User: Which surface does this nanobody cover on its target, a Suf domain-containing protein from Onchocerca?

Target: MEFVTQAFELMIMEFGSKTHECWIDYANFMLKYEPLTLQTIHRRAMACLTSNEIESFLVAYNSLLQNAASNYSGFDSDIGKDVEDLSDDDDENNSETEKFT

Starting nanobody: QVKLEESGGGLVQAGGSLRLSCAASGSISSIGFMGWFRQAPGKEREFVADIILNKGITYYADSVKGRFTIYRDNYKNTVYLQMNSLKPEDTAVYYCNAYLKRSPPQYWGQGTQVTVSS

Predicted starting complex, target first:
């Protein structure tokens, strides 16, 4: 666990501002092993990525959470709650540009 | 190194309001987001709200949406939590928290007590 987390953090140091996929790989790993840290990874990605990567990150992040929810029959209520929260993010992206600037 | 200093806590009646402040000093340009957690006696520390500093995007726990507002002062290195319509269940020590953009260390303030009497 710590060894793998260190590898992700090194990847973030190198690519964290330019490449949304490094954050998605990190989030995908943590969704499986330590889902309580997922919110922190989301926020760090939003803070670190350049503006041209943010939309790609959000699309991939929302897809990751929806896929996790669909892979469970609803017994995993924690994942379902995360998906609902991210639906509100889509509204913010779509209609409230001034809130993001 | 980042140092966080909270203020603005106190005793207030239910339905009242308080504003918490968190002043950041040190290597503040490396901070990606700041926010608030709270901890009531015998409970786990829980998320309240945070703000992405360079983008102004805010997030709230469901229990505080519509009552609490987090915002930043653009001229000071300070984040505020406006707490309205306070309830006894909002009673807790409130901790300011800051995360760096690229590295895992996070920073915590010392906490400020908020007590809401019925």
């Amino acid at each position: 666990m710590e060894f793998v987390t260190q590898a992700f953090e090194l990847m973030i140091m190198e690519f964290g501002s330019k490449t949304h996929e490094c954050w998605i790989d990190y989030a995908n790993f943590m969704l499986k092993y330590e889902p309580l840290t997922l919110q922190t990874i989301h926020r760090r990605a939003m803070a670190c990525l350049t503006s041209n990567e943010i939309e790609s990150f959000l699309v991939a992040y929302n897809s990751l959470l929806q896929n996790a929810a669909s892979n469970y029959s609803g017994f995993d209520s924690d994942i379902g709650k995360d998906v609902e929260d991210l639906s509100d993010d889509d509204d913010e992206n779509n209609s409230e540009t001034e809130k993001f600037t | 190194q980042v140092k966080l200093e909270e203020s603005g806590g106190g005793l207030v009646q239910a339905g009242g309001s308080l504003r918490l402040s968190c002043a950041a000093s040190g290597s503040i340009s490396s901070i990606g987001f700041m926010g608030w957690f709270r901890q009531a006696p015998g409970k786990e520390r829980e998320f309240v709200a945070d703000i992405i500093l360079n983008k102004g995007i805010t997030y709230y726990a469901d229990s505080v949406k519509g009552r609490f507002t987090i915002y930043r002062d653009n001229y000071k290195n300070t984040v505020y939590l406006q707490m309205n319509s306070l309830k006894p269940e909002d009673t807790a020590v409130y901790y300011c928290n800051a995360y760096l953009k690229r590295s895992p260390p996070q920073y915590w303030g010392q906490g400020t007590q908020v007590t809401v009497s019925s």

Advisor: Mainly a helical stretch, target Q39 to C48. Binder F33, D50, I52 and Y59 surround target R43, with D50 forming a salt bridge. Binder K55 hydrogen-bonds to the backbone near the helix's end, while CDR3 reaches target E9, M13 and S17.

Structures and outcomes here are all computed, and none is measured. Numbering is sequential along each chain, not an antibody scheme, and residues are the binder's unless marked as the target's. Each mutant is compared with the baseline, the best design so far.

User: Might N54K+L100G be expected to bind more poorly?

Advisor: Yes, far poorer binding is expected. N54 in CDR2 hydrogen-bonds to the backbone of target A47, and L100 in CDR3 grazes target R44. The mutant has no reliable placement. Lysine may forfeit that bond and glycine may loosen CDR3, but their effects cannot be separated.

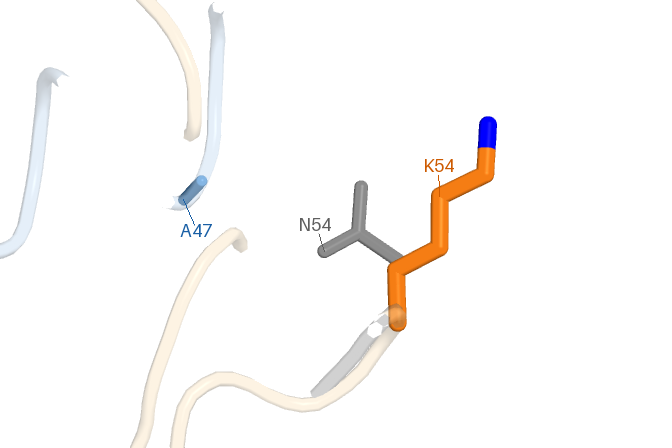
N54K near target A47, laid onto the baseline pose, with the old side chain gray, the new one orange and target residues blue. Throughout, dashed lines are the polar contacts of just the one model drawn; some don't hold up in repeat predictions, and the text doesn't count them.

User: Say whether Y99D+R102W+S103G hurts or helps.

Advisor: It hurts predicted binding badly. In CDR3, Y99 rests on target T40, R102 hydrogen-bonds to target M13, S17 and R44, and S103 makes only glancing contact. No dependable pose emerges, perhaps because aspartate gives up the ring's packing and tryptophan cannot reproduce arginine's side-chain bonds.

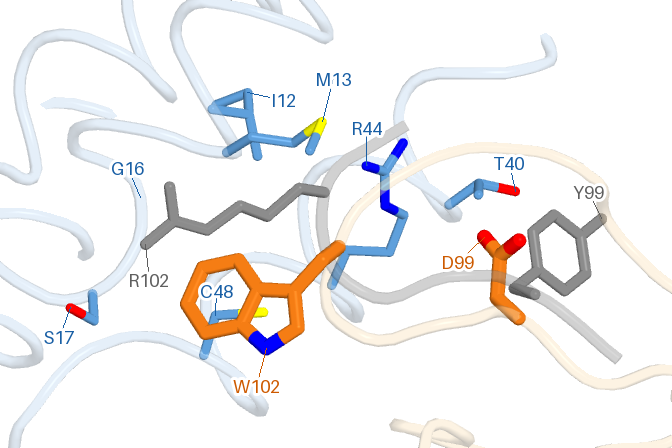
R102W and Y99D with target M13, S17, T40 and R44.

User: Y99F+R102Y: keep or toss, binding-wise?

Advisor: Keep; predicted binding improves, and this becomes the baseline. F99 still lies against target T40, while Y102 trades arginine's hydrogen bonds for packing across target I12, M13, G16 and C48. The pose shifts, adding bonds from the L100 and K101 backbones to target R44, and from K55 to the backbone of target A47. A ring plausibly suits this largely nonpolar patch, though neither change is tested alone.

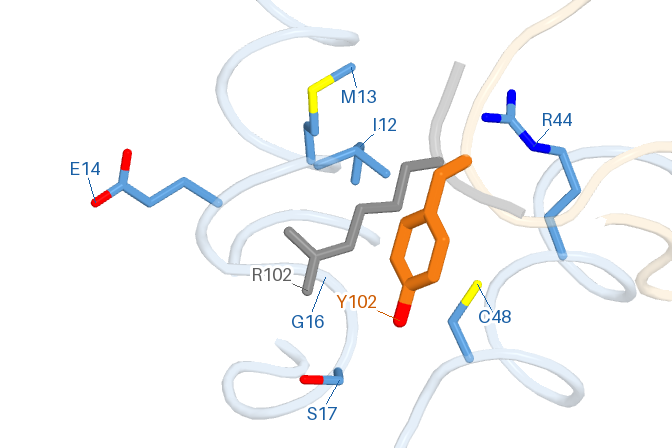
R102Y with target I12, M13, G16 and C48.

User: Is D50A+K55N+S103W going to bind worse?

Advisor: Yes, far worse in the prediction, with no trustworthy pose. Alanine cannot form D50's salt bridge to target R43. Asparagine is probably too short to replace K55, which bonds to the backbone of target M46, A47 and L49. Tryptophan also adds bulk where S103 skims target E9 and R44.

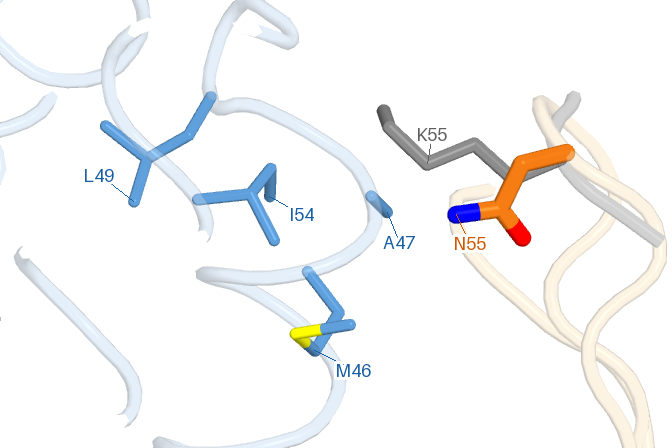
K55N laid onto the baseline pose, with target M46, A47, L49 and I54.

User: Is I57L+T58N deleterious to binding?

Advisor: Yes, it is predicted to be severely deleterious. Both CDR2 residues start with only faint contacts, I57 near target M46 and T58 near target D89. In the shifted pose, L57 packs against target D90 and N58 has no stable partner. These contacts do not explain so large a loss.

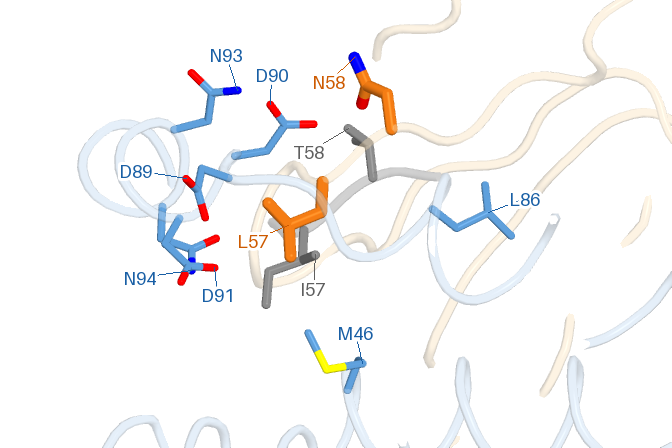
I57L and T58N with target M46, D89, D90 and N93.

User: Would D50Y+G56F+F99R strengthen the grip?

Advisor: No, the modelled grip weakens greatly, and the placement is uncertain. The mutant removes the acid paired with target R43, enlarges a glycine that brushes target T97, and replaces the ring on target T40 with arginine. Losing a negative charge and adding a positive one probably suits this arginine-bearing helix poorly.

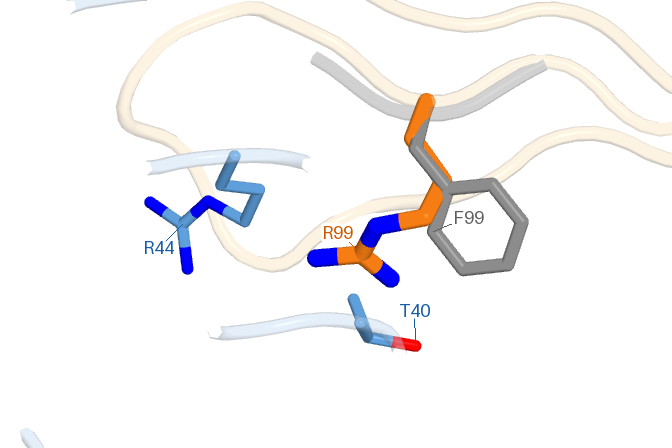
F99R laid onto the baseline pose, with target T40 and R44.

User: Might F33Y+I57T bind more poorly?

Advisor: Yes, poorer binding is expected. F33 in CDR1 spans target T40, R43 and R44, whereas Y33 retains only target R43 as the pose moves. T57, like isoleucine, just grazes target M46. The added hydroxyl may disturb the ring's seating, although T57 could contribute.

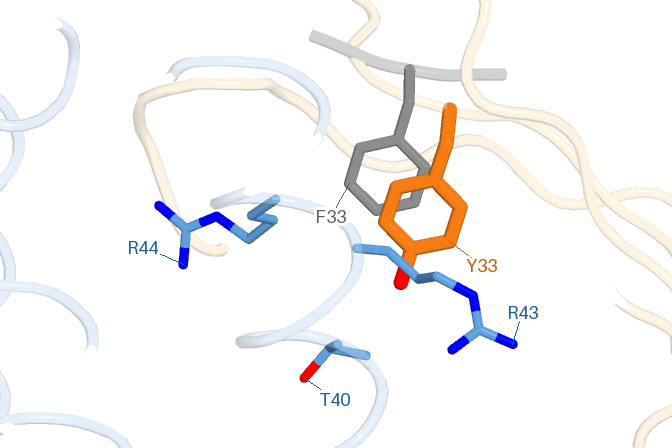
F33Y with target T40, R43 and R44.

User: Does I52L+Y59E+Y102R hurt or help?

Advisor: It hurts greatly, by prediction. I52 fits against target R43, M46 and A47, Y59 against target H42 and R43, and Y102 on the patch around target M13. The mutant cannot be placed reliably; reshaping the first contact while removing both rings probably costs too much packing.

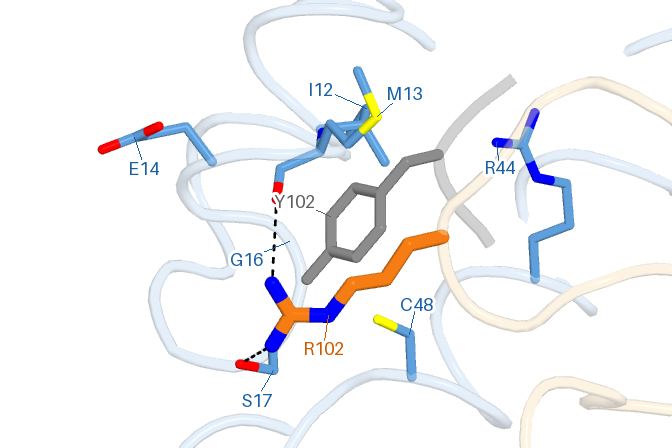
Y102R with target I12, M13, G16 and C48.

User: F33E+I52Y+T58N: keep or toss?

Advisor: Toss; computed binding worsens sharply, leaving no credible pose. F33 and I52 both press on target R43, while T58 is peripheral. Glutamate might seem a match for arginine, but it lacks phenylalanine's flat face, and tyrosine may be too large for isoleucine's place.

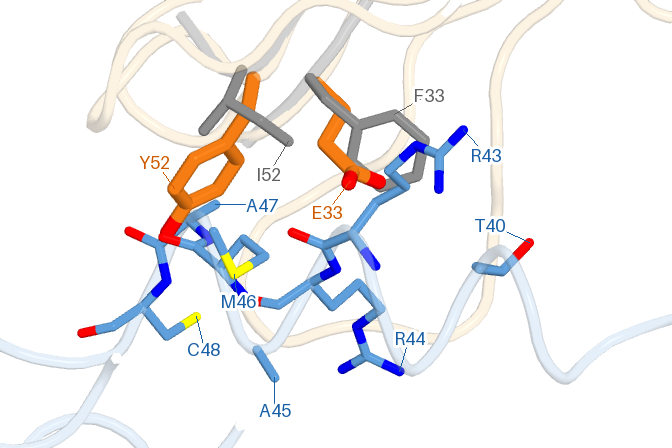
I52Y and F33E laid onto the baseline pose, with target R43, R44, M46 and A47.

User: Is F33E+T58L+Y59L going to bind worse?

Advisor: Yes, it is predicted to bind much worse. The F33 and Y59 rings flanking target R43 both disappear, along with the lightly engaged T58. New contacts are uncertain, but aromatic faces can lie against arginine's flat charged group in a way that glutamate and leucine probably cannot.

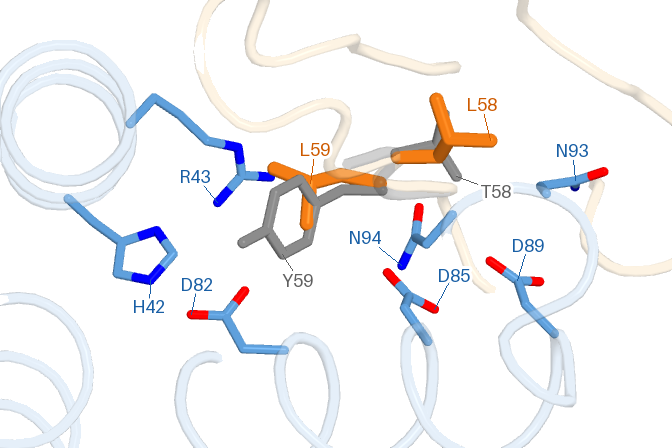
Y59L and T58L laid onto the baseline pose, with target H42, R43 and D89.

User: Is L100A+Y102N+S103Q deleterious?

Advisor: Yes, strongly so in the prediction, with no settled pose. L100 bonds to target R44 through its backbone, which alanine could in principle preserve, and S103 hardly engages. One plausible cause is that small, polar asparagine cannot cover target I12 and M13 as Y102 does.

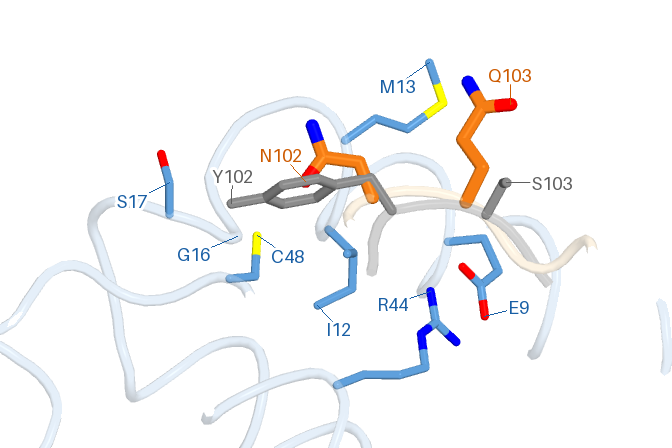
Y102N and S103Q with target E9, I12, M13 and R44.

User: Would N54D+P104S+P105N strengthen the grip?

Advisor: Yes, predicted binding strengthens, and all three changes enter the baseline. D54 loses asparagine's bond to target A47, S104 only brushes target E9 where proline packs against it, and position 105 still has no steady partner. The pose shifts, and the S103 backbone gains a bond to target R44. Removing the prolines may let CDR3 settle differently, but the contacts explain the gain only partly.

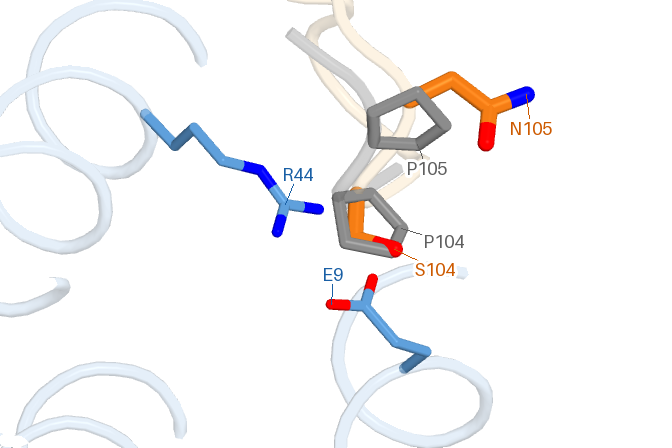
P104S and P105N with target E9 and R44.

User: Might D50E+K55R+S103I be expected to bind more poorly?

Advisor: Yes, much poorer binding is expected. E50 keeps the salt bridge to target R43 and adds a bond to target Q39. R55 gains a bond to target S51 but loses the one to target A47 and the packing on target M46. Positions 101 and 103 both lose their backbone bonds to target R44 as the binder moves. Preserving charge seems insufficient, perhaps because longer side chains displace the other contacts.

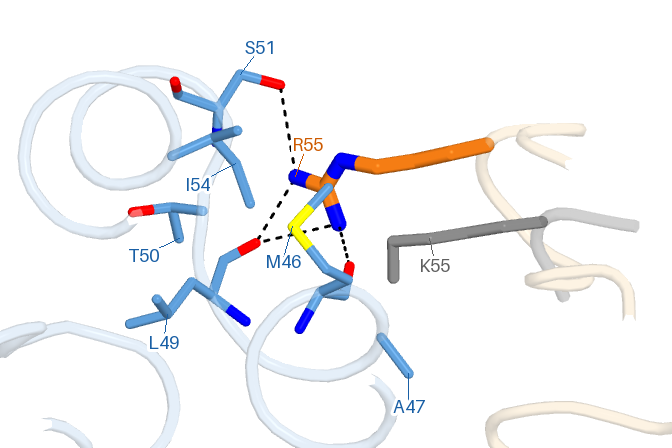
K55R with target M46, A47, L49 and S51.

User: Say whether F33Y+Y102R+S104G hurts or helps.

Advisor: It hurts predicted binding. R102 recovers its bonds to target M13, S17 and R44 but gives up packing on target I12 and G16. Y33 loses target T40, and G104 remains marginal. Although F47 gains contact with target Q39, the K101 and S103 backbones release target R44. Arginine's bonds apparently do not offset these combined losses.

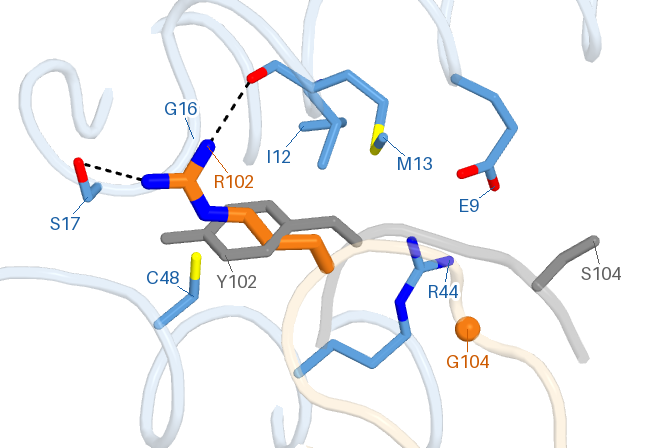
Y102R and S104G with target I12, M13, S17 and R44.

User: D54Q+K55V: keep or toss?

Advisor: Toss; expected binding falls steeply, and no clear pose remains. D54 has no steady contact, so suspicion falls on K55. Its amine bonds to backbone carbonyls at the end of the target helix, and valine has neither the reach nor a side-chain donor.

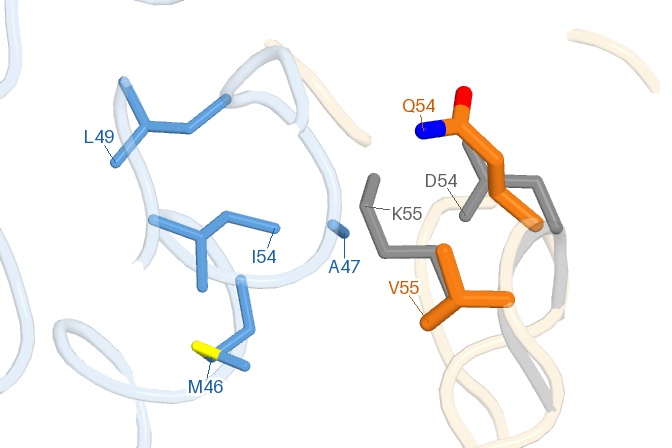
K55V and D54Q laid onto the baseline pose, with target M46, A47, L49 and I54.

User: Is G32L+Y59N+Y102H going to bind worse?

Advisor: Yes, far worse as modelled, without a reliable placement. G32 in CDR1 sits at the edge of target A47, Y59 covers target H42, R43 and N94, and Y102 covers target I12, G16 and C48. Leucine may crowd the first site while the smaller residues underfill the others.

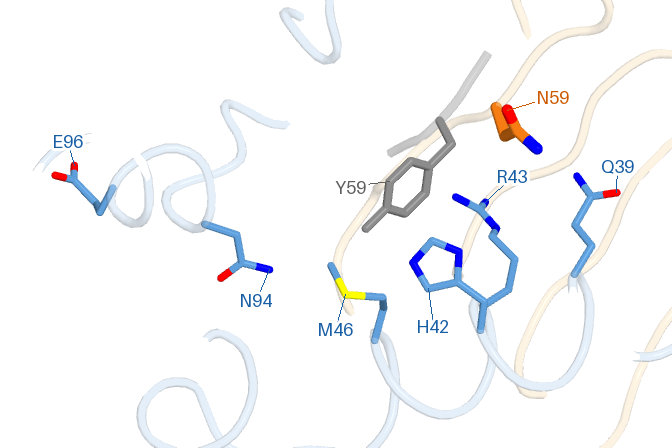
Y59N with target H42, R43 and N94.

User: Is G32Y+S104N deleterious?

Advisor: Yes, highly deleterious by prediction. G32 only skims target A47, and S104 target E9 and R44, so lost contacts explain little, and the new pose is unresolved. Position 32 may lack room for a large side chain, or CDR1 may need glycine's backbone freedom.

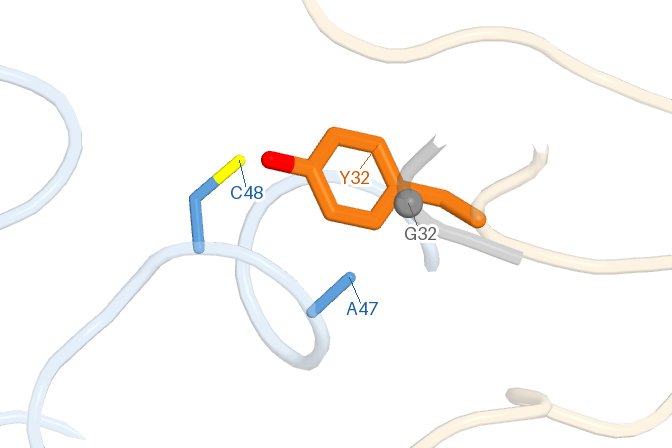
G32Y laid onto the baseline pose, with target A47 and C48.

User: Would I57Y+F99Y+S103P strengthen the grip?

Advisor: Yes, it strengthens modelled binding and becomes the baseline. Y57 packs against target M46, which isoleucine only grazes, and Y99 reaches target R44 as well as T40. P103 loses serine's backbone bond to target R44, but Y102 regains target M13 in the adjusted pose. Broader aromatic packing may outweigh the lost bond, though no single change can take the credit.

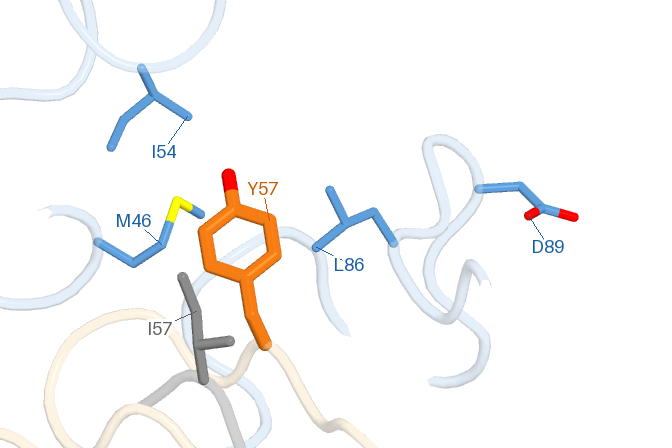
I57Y with target M46, I54, L86 and D89.

User: Might G56E+T58S+Y59D bind more poorly?

Advisor: Yes, far poorer binding is expected. Y59 packs against target H42, R43 and D82, whereas D59 merely brushes target Q39 and R43. E56 finds no stable partner and S58 stays peripheral. D50 also loses packing on target R43, and K55 on target M46. The missing ring probably matters, and the target's acidic loop may repel the added negative charges.

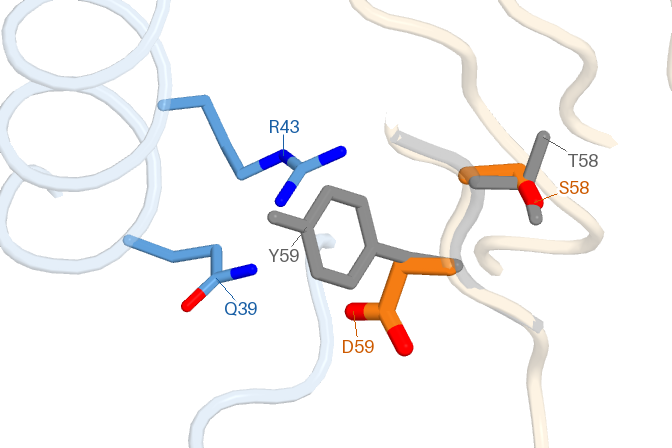
Y59D and T58S with target Q39 and R43, the baseline binder laid onto the new pose.

User: Which design comes out best overall?

Advisor: The one carrying N54D+I57Y+R102Y+S103P+P104S+P105N, with position 99 back at its original tyrosine. It is predicted to bind far better than the start, with a confidently modelled interface.

Final nanobody: QVKLEESGGGLVQAGGSLRLSCAASGSISSIGFMGWFRQAPGKEREFVADIILDKGYTYYADSVKGRFTIYRDNYKNTVYLQMNSLKPEDTAVYYCNAYLKYPSNQYWGQGTQVTVSS

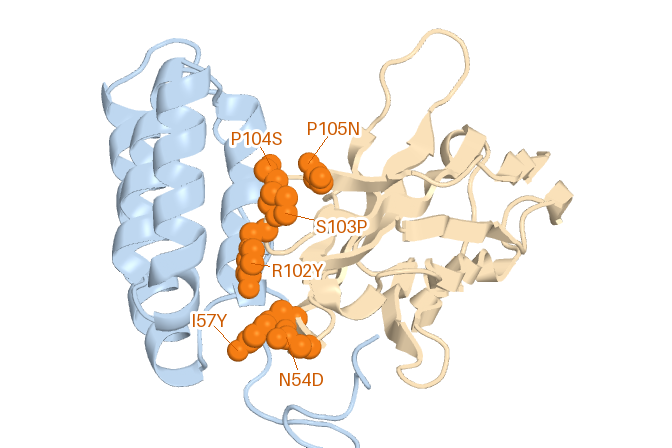
The whole final complex, with the target pale blue, the binder pale orange and side chains that differ from the start as orange spheres.

User: What does this target want from a binder?

Advisor: The predictions favor enclosing target R43 with a short acid at D50, rings at F33 and Y59, and a branched hydrophobe at I52. They favor lysine at 55 for the backbone at the helix's end, and tyrosines at 57, 99 and 102 against target M46, T40 and M13 respectively. In the final pose, the K101 backbone also bonds to target R44, and framework Y60 rests on target D85.

They disfavor bulk at 32, charged or smaller replacements for the interface rings, and even conservative swaps at 33, 50, 52 and 55. Since every mutant combines changes, these preferences at individual positions remain inferences.